Interviewer: The target is a bacterial DUF2442 domain-containing protein: MSSLRAKINNVVVGRDTLNVELADGRVITAPLTWYPTLLQATAKQLRRWKPCGAGTGIHWPDLDYHLSVEGLLRGSPEAEGVTRRLLVDL

The starting antibody Fv, numbered sequentially along each chain, is: VH: EVQLVESGGGLVQPDGSLRLSCAVSGYSVSSVFRWNWIRQTPGKGLEWVASVITKDVTNYNPSVKGRITISRDGSKNTFYLQMNSLRAEDTAVYYCAKDRSSSGDESFDVWGQGTLVTVSS VL: DIQLTQSPSSLSASVGDRVTITCRASKSLSDVGINYLNWYQQKPGRAPKLLIYAASNLQSGVPSRFSGSGSGTHFTLTISSLQPEDFATYYCQQYDIRPLTFGQGTKVEIK

Co-folded model of the target and the binder:
Amino acid sequence: MSSLRAKINNVVVGRDTLNVELADGRVITAPLTWYPTLLQATAKQLRRWKPCGAGTGIHWPDLDYHLSVEGLLRGSPEAEGVTRRLLVDL
Amino acid sequence: EVQLVESGGGLVQPDGSLRLSCAVSGYSVSSVFRWNWIRQTPGKGLEWVASVITKDVTNYNPSVKGRITISRDGSKNTFYLQMNSLRAEDTAVYYCAKDRSSSGDESFDVWGQGTLVTVSS
Amino acid sequence: DIQLTQSPSSLSASVGDRVTITCRASKSLSDVGINYLNWYQQKPGRAPKLLIYAASNLQSGVPSRFSGSGSGTHFTLTISSLQPEDFATYYCQQYDIRPLTFGQGTKVEIK
């Protein structure tokens, strides 16, 4: 599906959310609690992202961490084992 | 308006333990990602100690790692600093503080009044 | 760790004076136009109070006579016209790399 492969224009970490702007004008907003690796990062580490996967993924080199537009659109949180305890933590 | 109030300070013997509490009002401790402890001594000045974001996501100053645990309790709207194996150099005024922004900007915009911890020699 | 060195360690000034305090970092605190440095004011017996965030942004409720500038490893806090309530100790703090660190402080005294 072509909409699952839209390219990333911008990434912003907001107060409680990860916000991903796509080249086609959509903005994906996901809860930061889905991404414990991003929660623990410094502001500098979070701002140092770059596109990967021909512009359909996000790479944070300082964190060795990746997210895909496809995963974001499907609502796929960070892999089980790290994220599960955060989702149960009220 | 967000308010922070520390408690639990006092005199403790070397190698002893103490738990500090920070009561939060005007905001949910569960809704803000980073809650902090900072301490101050005349010799070392201001020193960041630890941050809690979630139950499983915490950050520690390496100088205190292994002896100090930060935690939070959403049901009491409170977060804690558990200090073990206390040393003379842990004598300080301990402040709790809130980050201005949850976006990783570690600028402390609300502080408690501080609580004194004295480790006797 | 990033060391922050403030200058001067103390100063005496009169009401109405322009006061400048510097903070020097052992590593650059700048990345892509963002400066990872804060300024705080602390009065005796009180907690620190945030004045300036990200080197130059005035915190809500802080008088406009306070300003911050600088980039890289060199930052300044300026009080354009010192008021009686401004006699305090001032600290810089970096949030570029953990552990978060503070400067040693600059005490501003009445003369």
């Amino acid at each position: 599906m072509s909409s699952l492969r839209a390219k990333i224009n911008n990434v912003v970490v907001g107060r409680d959310t990860l916000n991903v702007e796509l080249a086609d004008g959509r903005v994906i907003t996901a809860p930061l609690t889905w991404y414990p690796t991003l929660l623990q990062a410094t502001a500098k580490q979070l701002r140092r992202w770059k596109p990967c996967g021909a512009g359909t993924g996000i790479h944070w080199p300082d964190l060795d961490y990746h997210l895909s537009v496809e995963g974001l659109l499907r609502g796929s949180p960070e892999a089980e084992g790290v994220t599960r305890r955060l989702l149960v933590d009220l | 308006e967000v308010q922070l109030v520390e408690s639990g300070g006092g005199l403790v013997q070397p190698d002893g333990s103490l738990r500090l509490s920070c009561a939060v009002s005007g905001y949910s401790v569960s809704s803000v990602f980073r809650w902090n402890w900072i301490r101050q001594t005349p010799g070392k000045g201001l020193e960041w100690v630890a941050s809690v974001i979630t139950k499983d996501v915490t950050n520690y100053n390496p100088s205190v790692k292994g002896r100090i645990t930060i935690s939070r309790d959403g049901s009491k709207n409170t977060f804690y600093l558990q200090m073990n194996s206390l040393r003379a150099e842990d004598t300080a005024v301990y402040y709790c503080a809130k980050d201005r922004s949850s976006s990783g900007d570690e600028s402390f915009d609300v502080w408690g009044q501080g609580t004194l911890v004295t480790v006797s020699s | 760790d990033i060391q922050l060195t403030q200058s001067p360690s103390s100063l005496s000034a009169s009401v109405g004076d322009r006061v400048t305090i510097t903070c020097r970092a052992s590593k650059s605190l700048s990345d892509v136009g963002i400066n990872y440095l804060n300024w705080y004011q602390q009065k005796p017996g009180r907690a620190p109070k945030l004045l300036i965030y990200a080197a130059s942004n005035l915190q809500s409720g802080v008088p406009s006579r306070f300003s911050g500038s600088g980039s890289g490893t060199h930052f300044t806090l300026t009080i354009s016209s010192l008021q009686p309530e401004d006699f305090a100790t001032y600290y810089c703090q970096q949030y570029d790399i953990r552990p978060l660190t503070f400067g040693q402080g600059t005490k501003v005294e009445i003369k």

Designer: All structures and binding effects here are computed by a model, not measured.

Interviewer: The first mutant is heavy-chain G104→E + light-chain R98→K. The glycine shares a backbone hydrogen bond with target A43; the arginine bonds to target Q40's backbone and touches T42. True or false: this favors binding.

Designer: False; predicted binding weakens. Lysine keeps the arginine's contacts, but E104 bonds to target R47 instead, and heavy-chain D105 loses its salt bridge there. That rearrangement may outweigh the loop's new bonds to target V13 and A43.

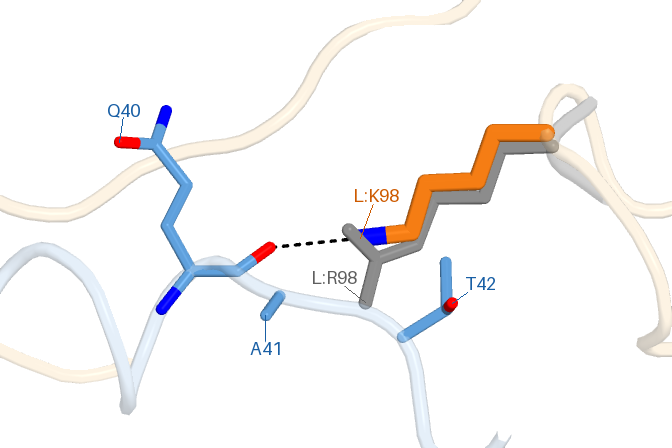
Light-chain R98→K, old side chain gray and new orange, with target Q40, A41 and T42 in blue. These views use one predicted model apiece and draw its polar contacts as dashes; only those that persist from model to model count as bonds in the text.

Interviewer: Heavy-chain R34 bonds to the target backbone at L39 and A41, K55 has no steady partner, and S103 grazes the surface. Does heavy-chain R34→S + K55→G + S103→A reduce affinity?

Designer: Yes, predicted affinity falls sharply, and no reliable pose emerges. Serine is probably too short for the arginine's bonds, though the other changes could contribute.

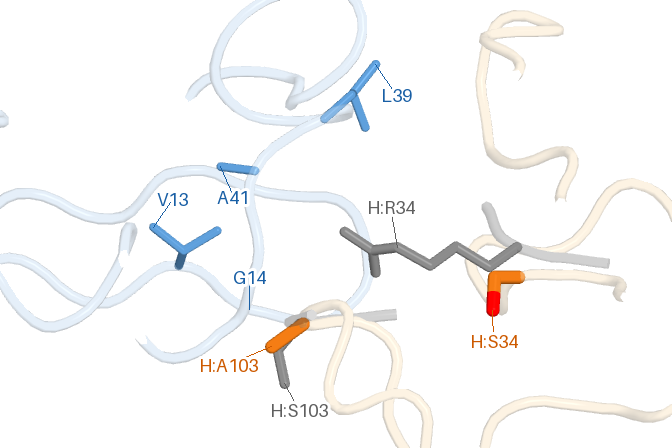
Heavy-chain R34→S + S103→A with target V13, G14, L39 and A41.

Interviewer: What is expected from heavy-chain S30→D + S31→I + light-chain D31→R? Neither serine has a steady contact, while the aspartate touches target K44 and forms a salt bridge with R48.

Designer: A large predicted decrease in affinity, with no clear placement. Putting arginine beside two positive side chains plausibly turns attraction into repulsion.

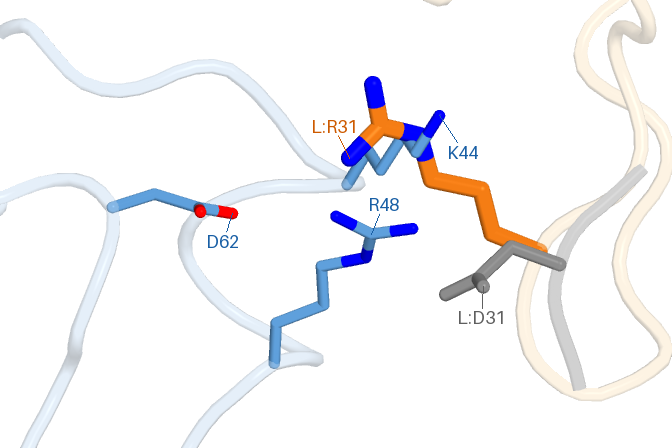
Light-chain D31→R, overlaid on the earlier pose, with target K44 and R48.

Interviewer: Would heavy-chain G104→F + light-chain I34→K bind less well? The glycine bonds to target A43, and the isoleucine rests against target R47.

Designer: No, it is predicted to bind better, and becomes the working design. F104 nestles against target L32, L39 and L46. K34 still touches target R47, which gains a bond to light-chain V32's backbone but loses its salt bridge to heavy-chain D105. Covering leucines with an aromatic ring is a likely benefit, though neither change is tested alone.

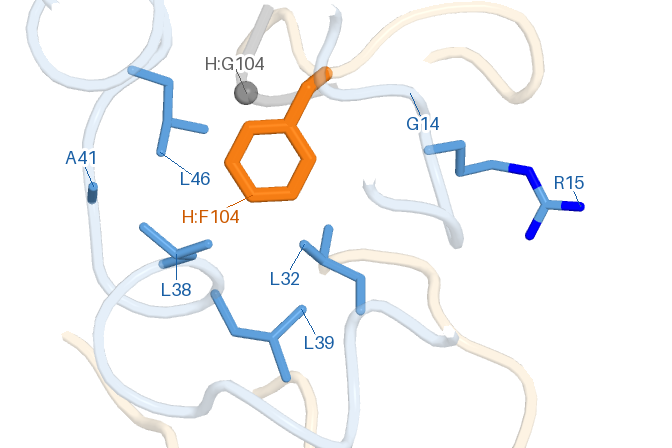
Heavy-chain G104→F with target L32, L39 and L46.

Interviewer: Now heavy-chain D105 only brushes target A43, while light-chain Y36 lies against target A43 and K44. True or false: heavy-chain D105→N + light-chain Y36→R favors binding.

Designer: False; modelled binding is weaker. N105 has no steady contact, and R36 keeps the tyrosine's partners but sits near target R47. Light-chain D31 switches its salt bridge from target R48 to R47. Extra net positive charge probably suits this basic patch poorly.

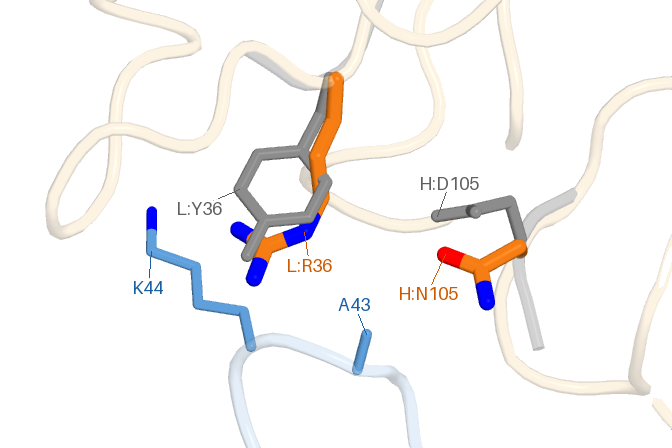
Heavy-chain D105→N + light-chain Y36→R with target A43 and K44, the old binder overlaid on the new pose.

Interviewer: Does heavy-chain D105→S + light-chain D31→S reduce affinity? The first aspartate grazes target A43; the second touches target K44 and pairs with R48.

Designer: Yes, greatly in the prediction, and the pose becomes uncertain. Both replacements of light-chain D31 remove its negative charge, suggesting that the salt bridge matters, though both come with other changes.

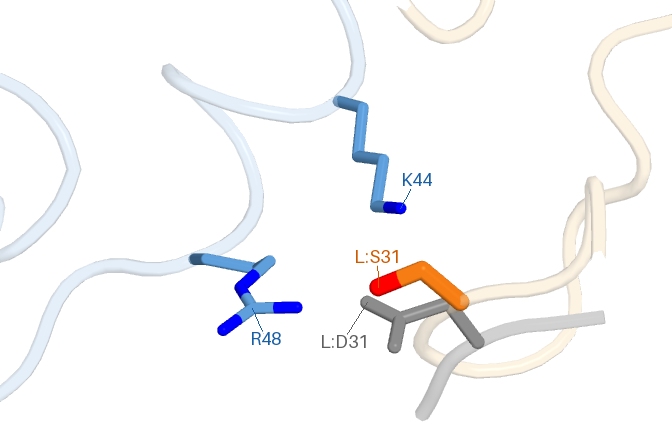
Light-chain D31→S with target K44 and R48.

Interviewer: Light-chain Y95 touches target A43. Light-chain R98 bonds to the target backbone at Q40 and A41 and leans on T42. What is expected from Y95→T + R98→S?

Designer: A large drop in predicted affinity, with no dependable pose. Both side chains shrink, so they may no longer reach the target.

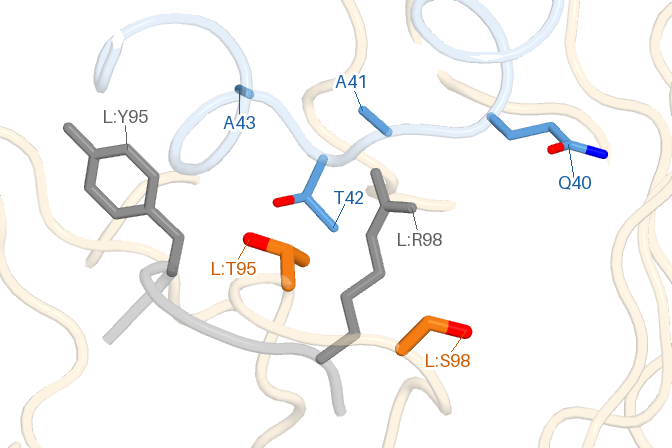
Light-chain Y95→T + R98→S with target Q40, A41, T42 and A43.

Interviewer: Would heavy-chain S101→H + light-chain R98→S bind less well? It replaces that same arginine and a serine that just skims target R15.

Designer: Yes, far less well, according to the model, which finds no settled arrangement. Light-chain Y95 is intact here, so suspicion falls more heavily on losing the arginine.

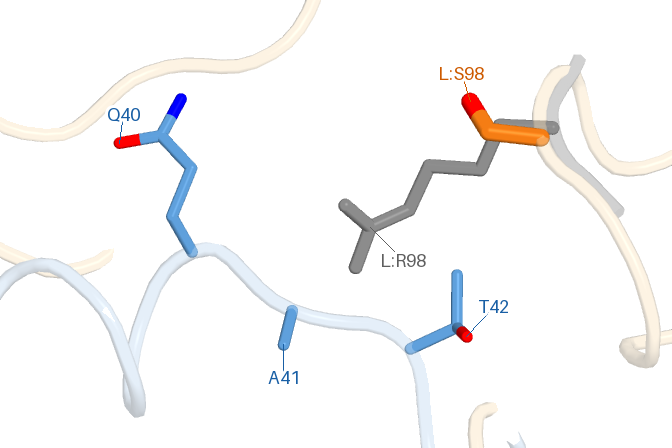
Light-chain R98→S, overlaid on the earlier pose, with target Q40, A41 and T42.

Interviewer: Heavy-chain V32 touches target D16, and light-chain R98 holds target Q40 through T42. True or false: heavy-chain V32→P + light-chain R98→L favors binding.

Designer: False; predicted binding is much weaker and the pose unresolved. Leucine offers bulk but no side-chain hydrogen bonds, and proline may also distort its loop.

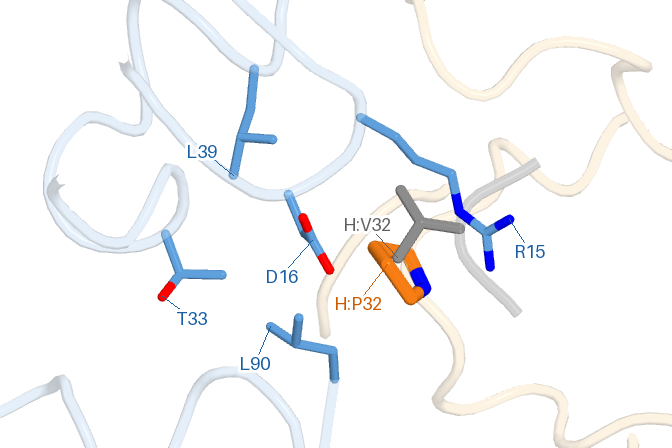
Heavy-chain V32→P with target R15, D16 and L39.

Interviewer: Does heavy-chain S31→P + V57→H + S103→L reduce affinity? The valine touches target L39 and Q40; neither serine has a steady partner.

Designer: No, predicted affinity increases, and this becomes the working design. P31 meets target D16, H57 adds target P36 to the valine's contacts, and L103 reaches target L39. The backbones of heavy-chain S28 and S30 also bond to target R15. Fuller nonpolar packing and a stiffer loop could both help, but their shares cannot be separated.

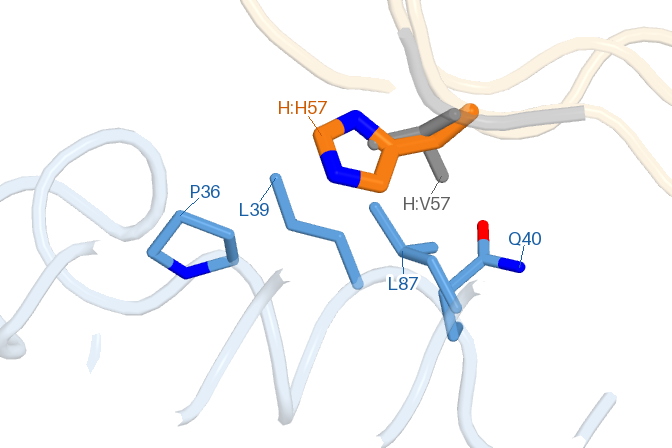
Heavy-chain V57→H with target P36, L39 and Q40.

Interviewer: What is expected from heavy-chain V32→G + F33→H? The valine now touches target D16, L32 and L39, and its backbone bonds to target R15, where the phenylalanine rests.

Designer: A decrease in predicted affinity. G32 keeps a backbone bond to target R15 but loses the packing, and H33 makes no lasting contact. The missing nonpolar surface probably loosens this loop's grip.

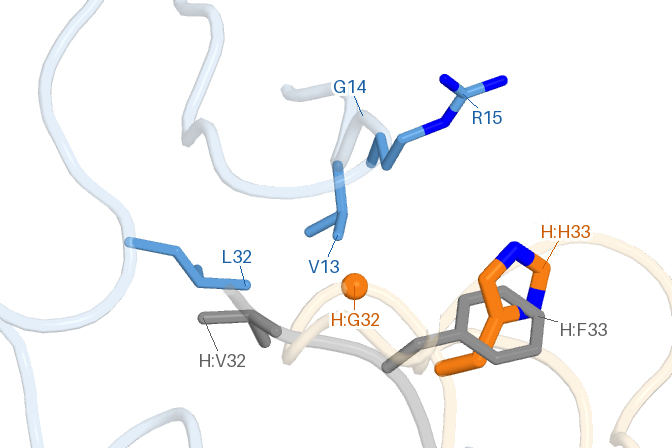
Heavy-chain V32→G + F33→H with target R15 and L32, the old binder overlaid on the new pose.

Interviewer: Would heavy-chain R34→I + F104→V bind less well? The arginine now only grazes target A41, while the phenylalanine lies against target V12, V13, L46 and R47.

Designer: Yes, computed binding is far weaker, with no trustworthy pose. Valine probably cannot fill the ring's space, although losing the arginine may matter too.

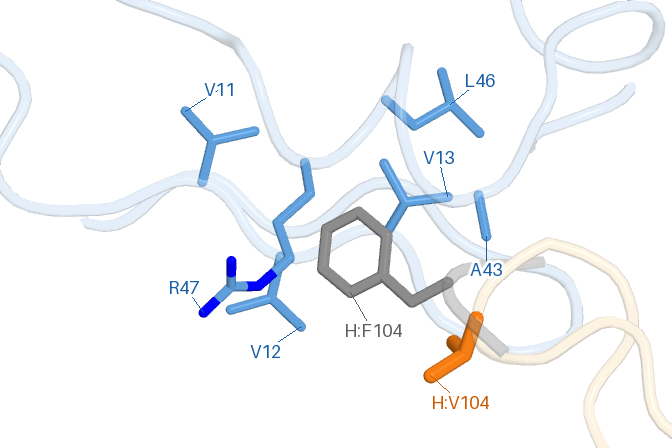
Heavy-chain F104→V with target V12, V13, L46 and R47.

Interviewer: Heavy-chain S102 bonds to target V13's backbone and touches G14; light-chain R98 still holds target Q40 through T42. True or false: heavy-chain S102→T + light-chain R98→G favors binding.

Designer: False; the model strongly disfavors it and cannot place the antibody reliably. Losing the arginine's bonds again seems a likely cause, leaving threonine's own effect unknown.

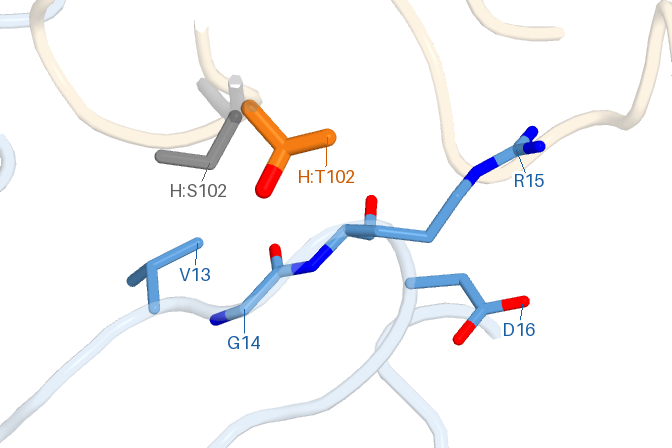
Heavy-chain S102→T, overlaid on the earlier pose, with target V13 and G14.

Interviewer: Does heavy-chain T58→D + light-chain D96→E reduce affinity? The threonine brushes target Q40, and light-chain D96 forms a salt bridge with target K44.

Designer: Yes, predicted affinity drops steeply, without a convincing pose. Glutamate keeps the charge, so its extra length or the new heavy-chain acid may be responsible; the contacts do not settle which.

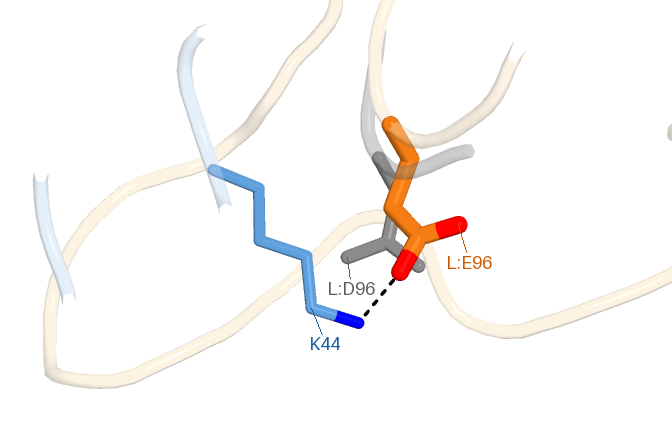
Light-chain D96→E with target K44.

Interviewer: What is expected from heavy-chain I53→V + K55→M? The isoleucine touches target L39, and the lysine has no steady partner.

Designer: An increase in predicted affinity, so both changes join the working design. V53 still touches target L39, and M55 makes no steady contact. Heavy-chain R34 and H57 gain bonds to the backbones of target A41 and P36, respectively. The changed residues' own contacts do not explain the gain; perhaps their neighbors settle better.

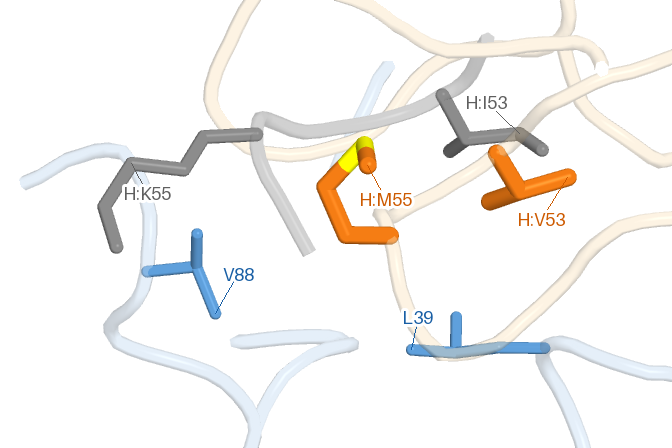
Heavy-chain I53→V + K55→M with target L39 and V88.

Interviewer: Would heavy-chain L103→F + light-chain R98→T bind less well? The leucine sits against target L39 and L46, and the arginine bonds to target Q40 and A41.

Designer: Yes, far less well in the model, with the pose left in doubt. Threonine lacks arginine's reach, and phenylalanine might crowd the target's leucines.

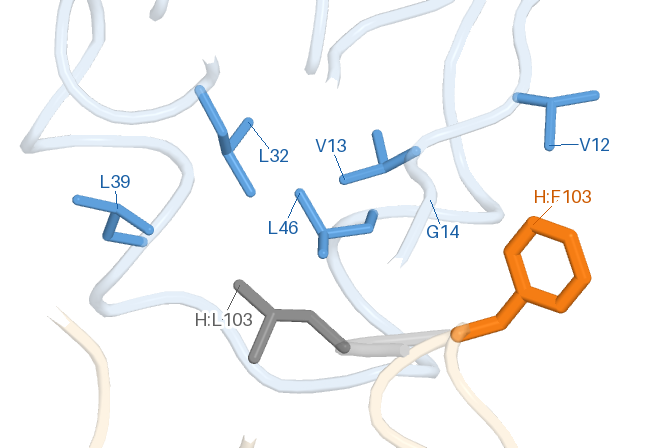
Heavy-chain L103→F with target L32, L39 and L46.

Interviewer: Heavy-chain S28's backbone bonds to target R15, and heavy-chain E106 bonds to target A43's backbone. True or false: S28→I + E106→R favors binding.

Designer: False; predicted binding is much poorer, with no well-defined pose. Reversing the charge probably disrupts the bond to target A43 and brings a positive group toward a basic helix, though the isoleucine could contribute.

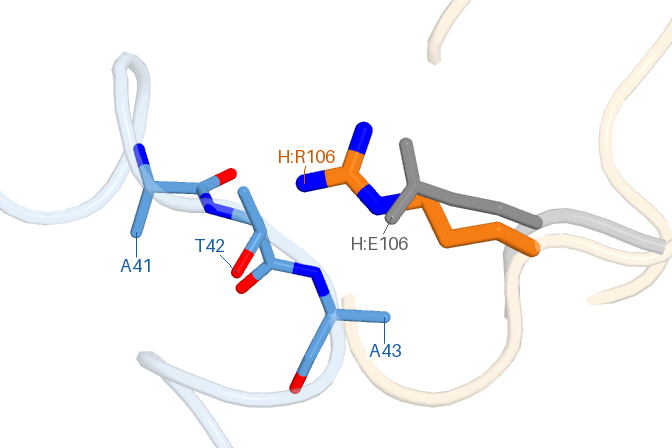
Heavy-chain E106→R, overlaid on the earlier pose, with target A41, T42 and A43.

Interviewer: Which design is best overall?

Designer: The one carrying heavy-chain S31→P + I53→V + K55→M + V57→H + S103→L + G104→F and light-chain I34→K. It is predicted to bind far better than the start, with a confidently modelled interface: VH: EVQLVESGGGLVQPDGSLRLSCAVSGYSVSPVFRWNWIRQTPGKGLEWVASVVTMDHTNYNPSVKGRITISRDGSKNTFYLQMNSLRAEDTAVYYCAKDRSSLFDESFDVWGQGTLVTVSS VL: DIQLTQSPSSLSASVGDRVTITCRASKSLSDVGKNYLNWYQQKPGRAPKLLIYAASNLQSGVPSRFSGSGSGTHFTLTISSLQPEDFATYYCQQYDIRPLTFGQGTKVEIK

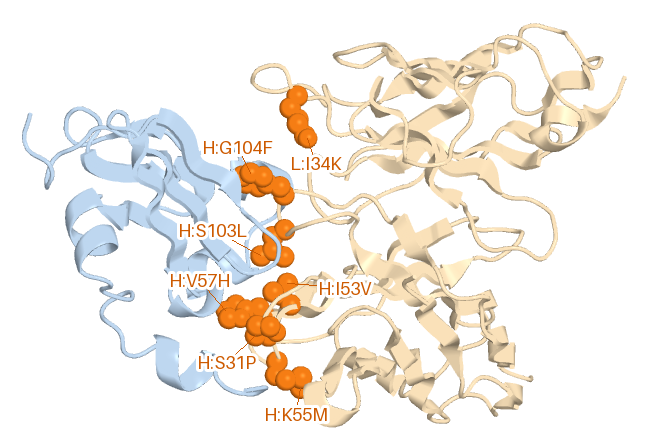
The final complex, target pale blue and binder pale orange, with side chains that differ from the start as orange spheres.

Interviewer: What does this target want from a binder?

Designer: The predictions favor nonpolar cover for target V12, V13, L32, L39 and L46, supplied by heavy-chain V32, V53, L103 and aromatic F104. Around that patch, heavy-chain P31 meets target D16, and heavy-chain F33 lays a ring against target R15.

They also favor side chains that hydrogen-bond to the target's backbone: light-chain R98 at target Q40 and A41, supported by heavy-chain R34, H57, S102 and E106. Target K44 and R48 suit the acids at light-chain D96 and D31, with light-chain Y36 and Y95 packing nearby.

Every mutant combines changes, so single-position lessons remain inferences. Still, the predictions argue against replacing light-chain R98, removing light-chain D31's charge, or shrinking heavy-chain V32 and F104. They also discourage new arginines facing the basic helix, although lysine at light-chain position 34 is tolerated beside target R47.